# Mutating a minibinder against a DUF6894 protein

The starting design is a helical minibinder of 87 residues, set against a DUF6894 domain-containing protein from Alphaproteobacteria. All structures and outcomes here are model predictions, not laboratory measurements.

Target, possibly a single domain: MRFYFDVTNGEHSRDDIGTELADRDEARAEALAVLAPIAGDVFPDEKACSVSVTVRDSDRRPIFQASLALVEGWID

Starting design: SAEELAEELVEAARRGREAGEEYLEELIEGIVEEYPDMADEIFERALERIREDEELAERFLEVLKEEAKDNAYLLRKYYEIKRKLEQ

Backbone model:
Amino acid sequence: MRFYFDVTNGEHSRDDIGTELADRDEARAEALAVLAPIAGDVFPDEKACSVSVTVRDSDRRPIFQASLALVEGWID
Amino acid sequence: SAEELAEELVEAARRGREAGEEYLEELIEGIVEEYPDMADEIFERALERIREDEELAERFLEVLKEEAKDNAYLLRKYYEIKRKLEQ
Repeated sequence: MRFYFDVTNGEHSRDDIGTELADRDEARAEALAVLAPIAGDVFPDEKACSVSVTVRDSDRRPIFQASLALVEGWID
Repeated sequence: SAEELAEELVEAARRGREAGEEYLEELIEGIVEEYPDMADEIFERALERIREDEELAERFLEVLKEEAKDNAYLLRKYYEIKRKLEQ
């Protein structure tokens, strides 16, 4: 089955190539595996408030999304 | 073939920043534009070759990260390859 992994981290980036995976559970695992390191590289940058990975199926329909957001503030 | 393109990627990276960087960028862009069906295999075979040479792997990842700025597929490949090199 072919899945597509779009990324949003301030700007939206579309995956038009995709990857062959066995099922939706593998696609979910792949989305989660890439989300964390992207977030770690992005959050020190002032332009990014959140990172999202959206999985689309072979019909290009969104079926899964995972997001991480950084919310910060001084406490006084 | 996927093997030939993977070897081209590795040889471009081996030439270093002065001689090969622009060619490596063009190859990566060309793969996603002209050979989308082979892209996964090409990068897998490239990983097999760069795994043995830490300096080469770092150079390859540096260029791939730059090309991935506007391309979600390449971004996922960058982190996938980086992860596998760290195992």

Residues belong to the binder unless marked as the target's. Binder helix 5 supplies most of the interface: A72 and Y73 lie against the target loop around D15, while L75, R76 and Y79 reach the target helix spanning E30 to D41. V32 and P36 touch target I17, and K65 forms a salt bridge with target D41.

## Y79K

Problem: Y79 rests against target V34, P37, I38 and D41, hydrogen-bonding to the last. Can lysine take its place?

Solution: The mutant underperforms badly in silico. The pose shifts, and K79 only grazes target A33 and P37. This largely nonpolar patch probably suits a broad ring better than a flexible, charged chain.

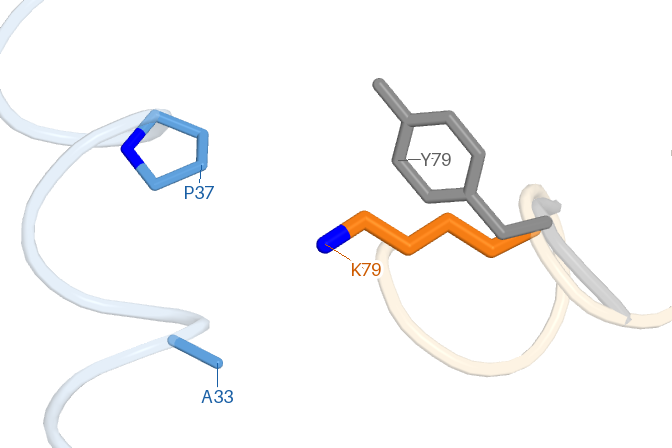
Y79K near target A33 and P37, with the old binder overlaid on the new pose (old side chain gray, new orange, target residues blue). Throughout, dashed lines are the polar contacts of just the one model drawn; the text counts only contacts that most of the models share.

## L75E and R76H

Problem: L75 touches target V7 and I38. R76 contacts target F5 and V34, hydrogen-bonds to target T19 and pairs with target E30. What do glutamate and histidine, respectively, do here?

Solution: Together they are predicted to be neutral, and the starting design stays. E75 still touches target I38, while H76 contacts target F5, T19 and V34 and hydrogen-bonds to target E30. Histidine seems to cover much of arginine's role.

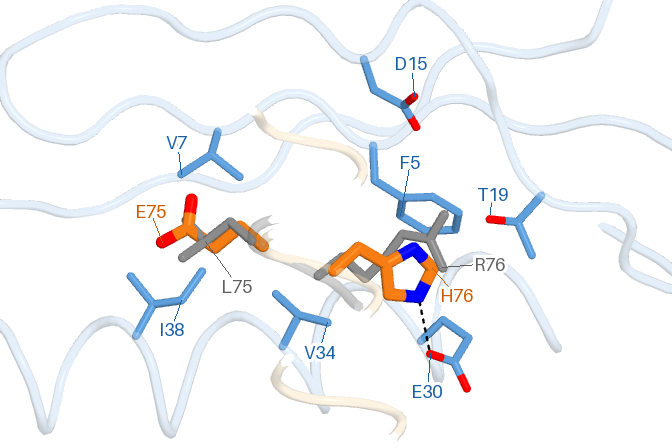
L75E and R76H among target F5, V7, T19, E30, V34 and I38.

## D70H and L75F

Problem: Loop residue D70 sits near the like charge of target E11, and L75 meets target V7 and I38. How does removing that charge while enlarging the leucine fare?

Solution: By the model, this mutant is far less likely to bind. H70 has no stable contact, F75 keeps leucine's partners, and A72 loses its backbone hydrogen bond to target S13. The ring may displace the helix's start, though neither mutation is tested alone.

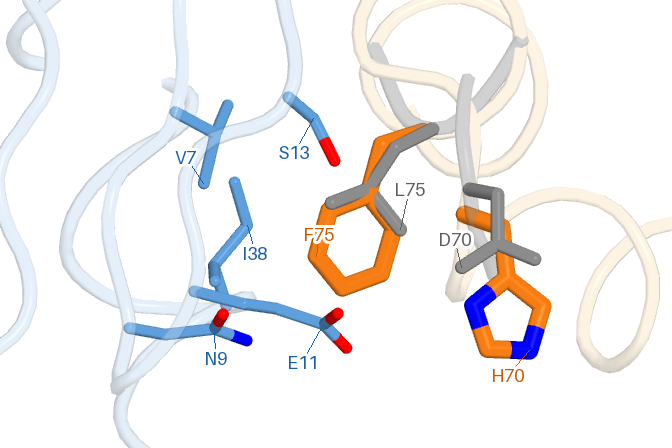
D70H and L75F with target V7, E11, S13 and I38.

## D40E

Problem: D40, in helix 3, only brushes target G18, T19 and E20. Does a longer acid matter?

Solution: The prediction is essentially unchanged. E40 hydrogen-bonds to target T19, but a peripheral bond may do little more than replace one to water.

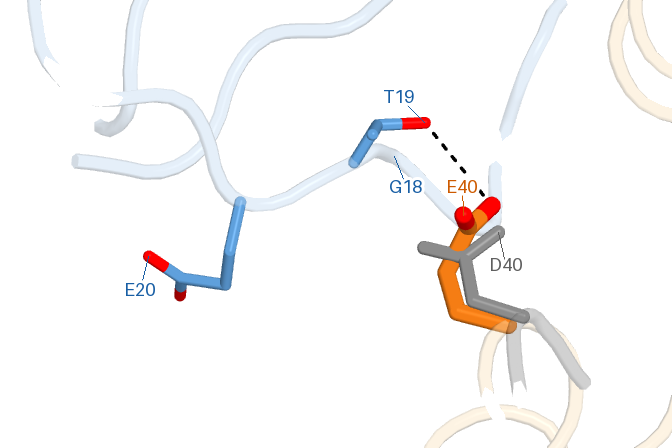
D40E beside target G18, T19 and E20.

## Y73L

Problem: Y73 lies across target loop residues D15 and I17. What follows when it becomes leucine?

Solution: The mutation is predicted to be strongly deleterious. L73 retains only target I17, and A72 loses both its contact with target V7 and its backbone bond to target S13. The ring probably helps seat this end of helix 5.

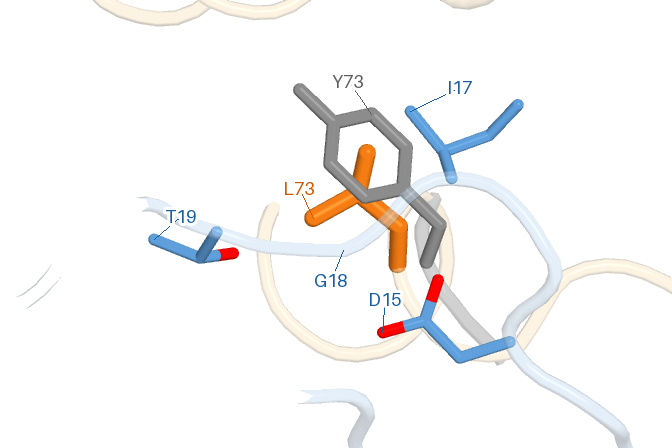
Y73L with target D15, I17, G18 and T19.

## P36T

Problem: P36, in helix 3, touches target I17. How does threonine compare?

Solution: The two perform about equally in silico. T36 also touches target I17, suggesting that this contact does not need proline's ring.

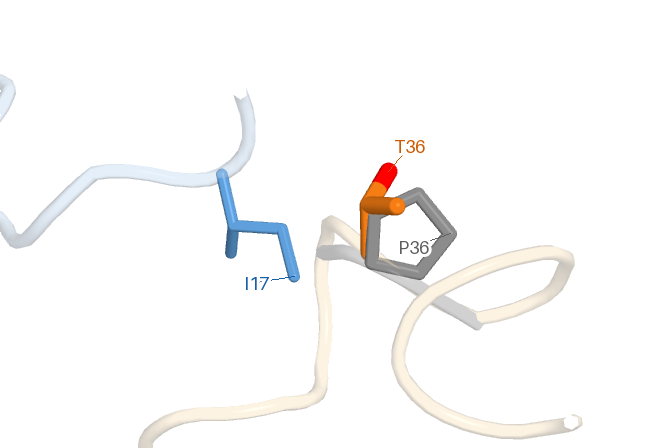
P36T next to target I17.

## Y73Q

Problem: Y73, against target D15 and I17, becomes glutamine. Can a polar amide serve here?

Solution: Binding is much less likely, by the model, and no reliable pose emerges from which to read contacts. With leucine also faring poorly, the site appears to favor tyrosine's broad aromatic side chain.

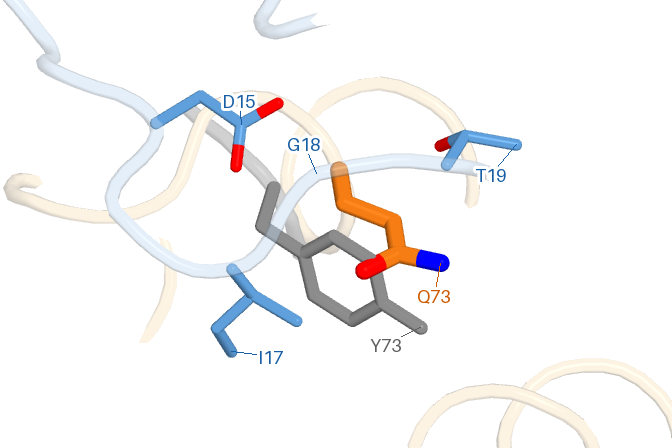
Y73Q with target D15, I17, G18 and T19.

## D40T and A72S

Problem: D40 skims target G18 to E20, while A72 nestles against target V7, S13 and D15. What comes of putting hydroxyl side chains at both positions?

Solution: The pair underperforms in silico. T40 has no lasting contact, although S72 adds hydrogen bonds to the target backbone at F5, S13 and D15. Burying a hydroxyl may cost more than these bonds repay, but D40T could also be responsible.

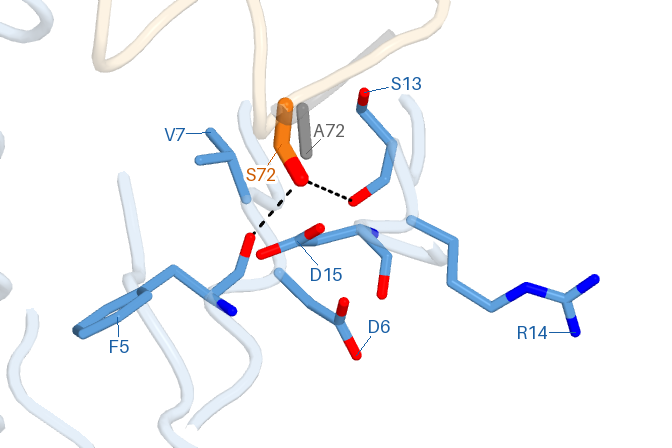
A72S among target F5, D6, V7, S13 and D15.

## Y73L and R76H

Problem: Y73 covers target D15 and I17, and R76 reaches target F5, T19, E30 and V34. How do leucine and histidine behave together?

Solution: The combination is predicted to be highly deleterious. L73 moves to target D16, while H76 keeps target F5, E30 and V34. Y73L is the likelier cause, since it does similar damage alone.

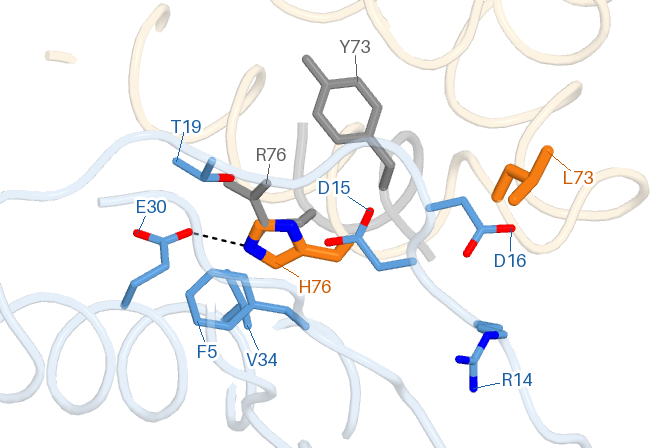
Y73L and R76H with target F5, D15, D16, E30 and V34.

## Y23F

Problem: Y23, in helix 2, has no consistent target contact. What does removing its hydroxyl do?

Solution: The predicted effect is neutral, presumably because F23 also stays out of the interface. The starting design remains the best design so far.

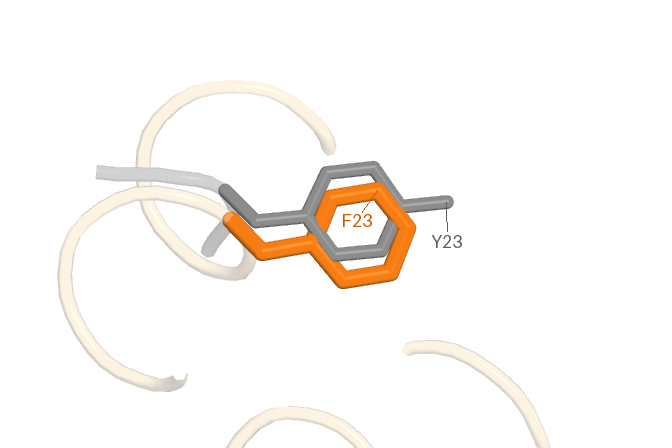
Y23F, with no target residue close enough to draw.

## V32L

Problem: V32, in helix 2, leans on target I17. How does the larger leucine fare?

Solution: It outperforms valine in silico and is carried forward. L32 still meets target I17, and A72 gains contacts with target D6 and R14. The extra reach may settle the binder more snugly against the target loop.

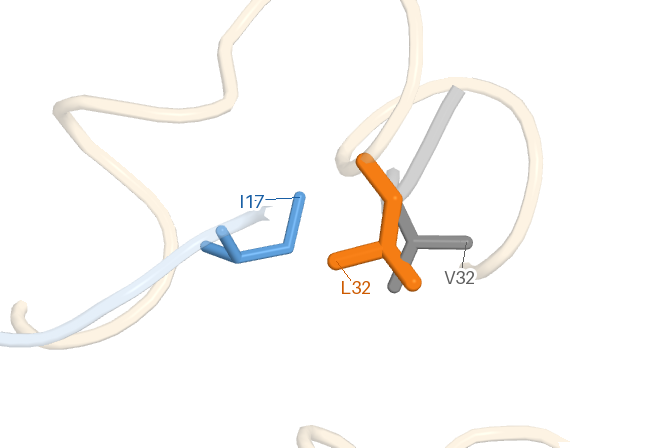
V32L beside target I17.

## A46V and E80Q

Problem: A46, in helix 3, makes no regular target contact, while E80, in helix 5, lies near the negative target E30. What do valine and glutamine bring?

Solution: The mutant is more likely to bind, by the model, and both mutations join V32L in the best design so far. V46 remains off the interface, and Q80 hydrogen-bonds to target E30. Relieved repulsion is a plausible reason, though V46 may contribute within the binder.

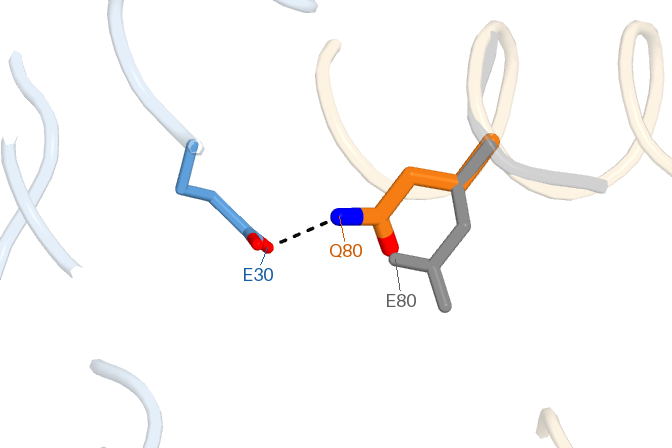
E80Q facing target E30.

## K69E

Problem: K69, in helix 4, has no persistent target partner. Does reversing its charge matter?

Solution: The reversal is predicted to be neutral and is not kept. E69 has no partner either, so the target probably feels little of this charge.

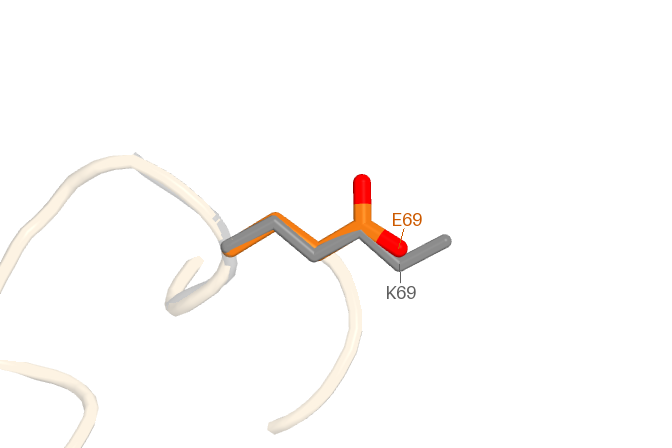
K69E, with no target residue near enough to show.

## L32R and Q80E

Problem: L32 touches target I17, and Q80 hydrogen-bonds to target E30. What happens when both become charged?

Solution: The mutant roughly matches the best design so far in silico, without replacing it. R32 contacts target D16, and E80 again faces a like charge. Meanwhile I28 and I31 take up target I17 and P36 gains a backbone hydrogen bond to target R2, perhaps offsetting the losses.

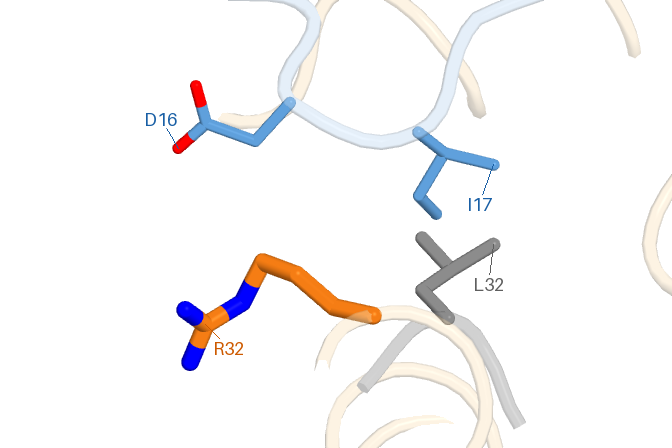
L32R near target D16 and I17, with the old binder overlaid on the new pose.

## L47Y and E48L

Problem: Neither L47 nor E48, in helix 3, steadily engages the target. How do tyrosine and leucine compare?

Solution: Binding is about as likely as before, by the model, and neither is retained. P36 picks up target I17, but both new side chains stay off the interface, which probably explains the tie.

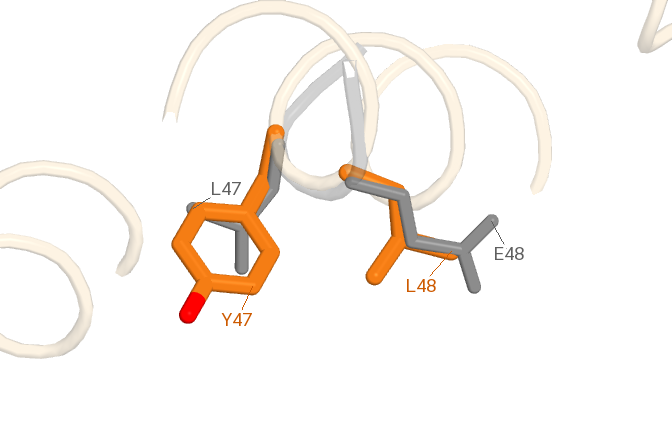
L47Y and E48L, with no target residue in drawing range.

## Y73T and R76T

Problem: Y73 covers target D15 and I17. R76 contacts target F5, T19 and V34 and now forms salt bridges with target D15 and E30. Can threonines stand in?

Solution: They underperform by a wide margin in silico. T73 touches target I17 and hydrogen-bonds to target D15 and the D16 backbone, but T76 keeps only target F5. The short side chains probably cannot replace the ring's surface or arginine's reach, though their shares are unresolved.

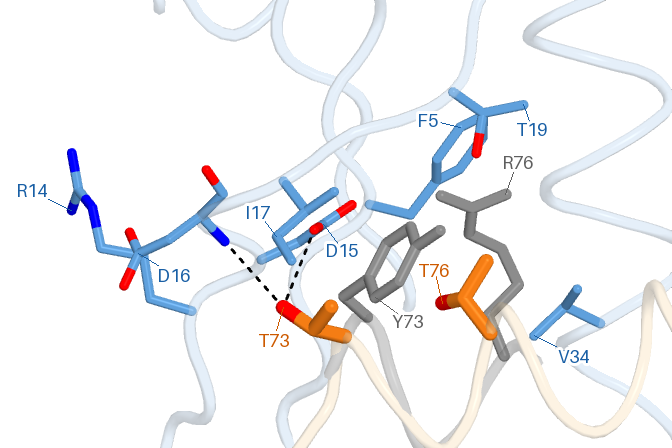
Y73T and R76T with target F5, D15, D16, I17 and V34.

## D40N and L75F

Problem: D40 now touches and hydrogen-bonds to target T19, and L75 meets target V7 and I38. What do asparagine and phenylalanine change?

Solution: The predicted effect is severely deleterious. N40 bonds to the backbone of target G18, F75 keeps only target I38, and R76 loses its salt bridge to target D15. Both mutants containing F75 fare badly, which suggests excess bulk without isolating it.

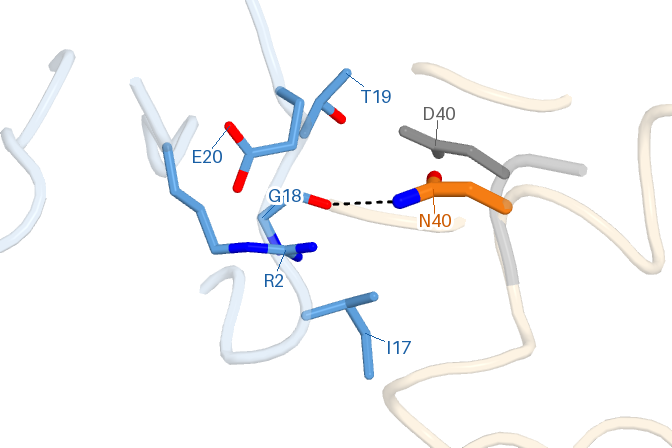
D40N near target R2, G18, T19 and E20.

## A68G

Problem: A68, in helix 4, has no sustained target contact. What is the effect of the more flexible glycine?

Solution: It is predicted to be neutral, and alanine stays. G68 also lacks a contact, and L75 loses target V7, apparently at little cost.

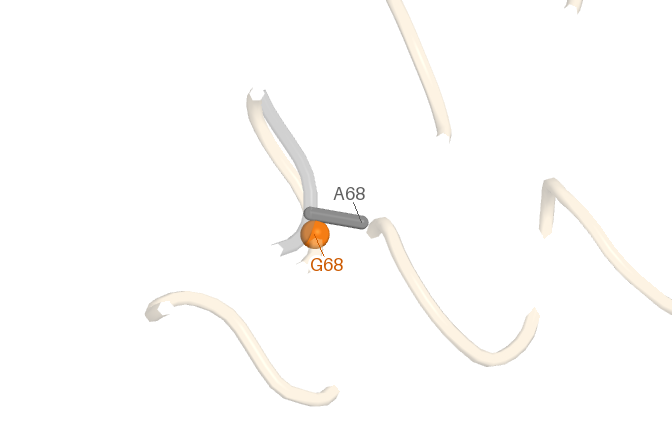
A68G, with no target residue close enough to appear.

## L75V

Problem: L75 spans target V7 and I38. How does the smaller valine do?

Solution: The mutant is about level with the best design so far in silico and is not adopted. V75 touches only target I38, as E75 did, so contact with target V7 seems dispensable here.

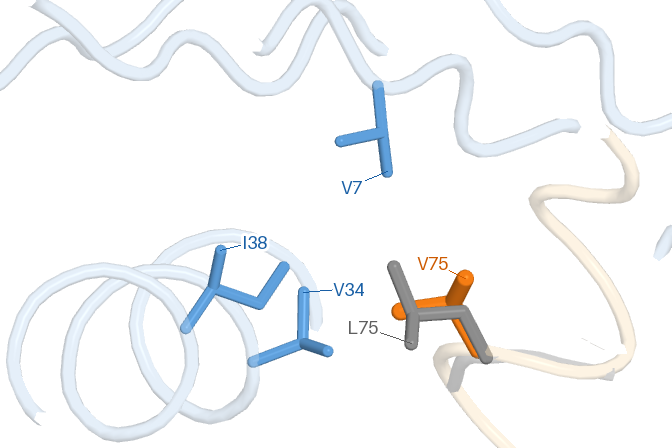
L75V with target V7, V34 and I38.

## The design with V32L, A46V and E80Q

The overall best carries V32L, A46V and E80Q. It far outperforms the starting design in silico, and its interface is predicted with confidence.

Final design: SAEELAEELVEAARRGREAGEEYLEELIEGILEEYPDMADEIFERVLERIREDEELAERFLEVLKEEAKDNAYLLRKYYQIKRKLEQ

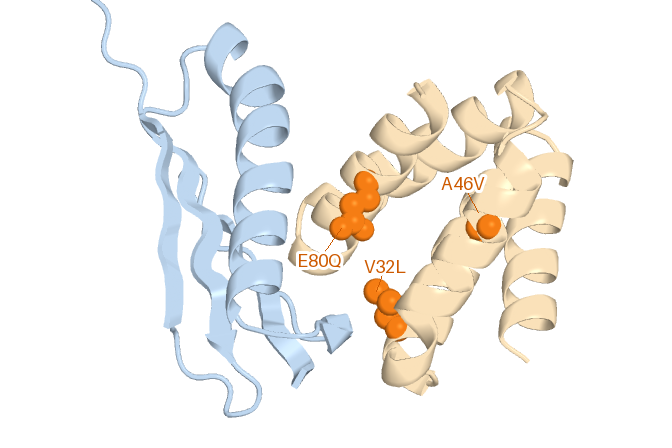
The final complex, with the target pale blue, the binder pale orange and the side chains changed from the start as orange spheres.

## What this target wants from a binder

The predictions favor an interface carried by helix 5, with tyrosine at 73 against target D15 and I17 and tyrosine at 79 against the target helix. Position 76 suits a side chain that both covers target F5 and V34 and bonds to target E30, as arginine does and histidine may. Alanine at 72 fits closely, its backbone bonded to target S13, and leucine or valine serves at 75.

Around this core, the model prefers leucine to valine at 32, beside target I17. It also favors uncharged glutamine at 80, opposite target E30, at least in company with V46.

The predictions argue against replacing either interface tyrosine and, less certainly because the mutations came in pairs, against phenylalanine at 75, threonine at 76 and serine at 72. Added hydrogen bonds alone are no assurance of better predicted binding.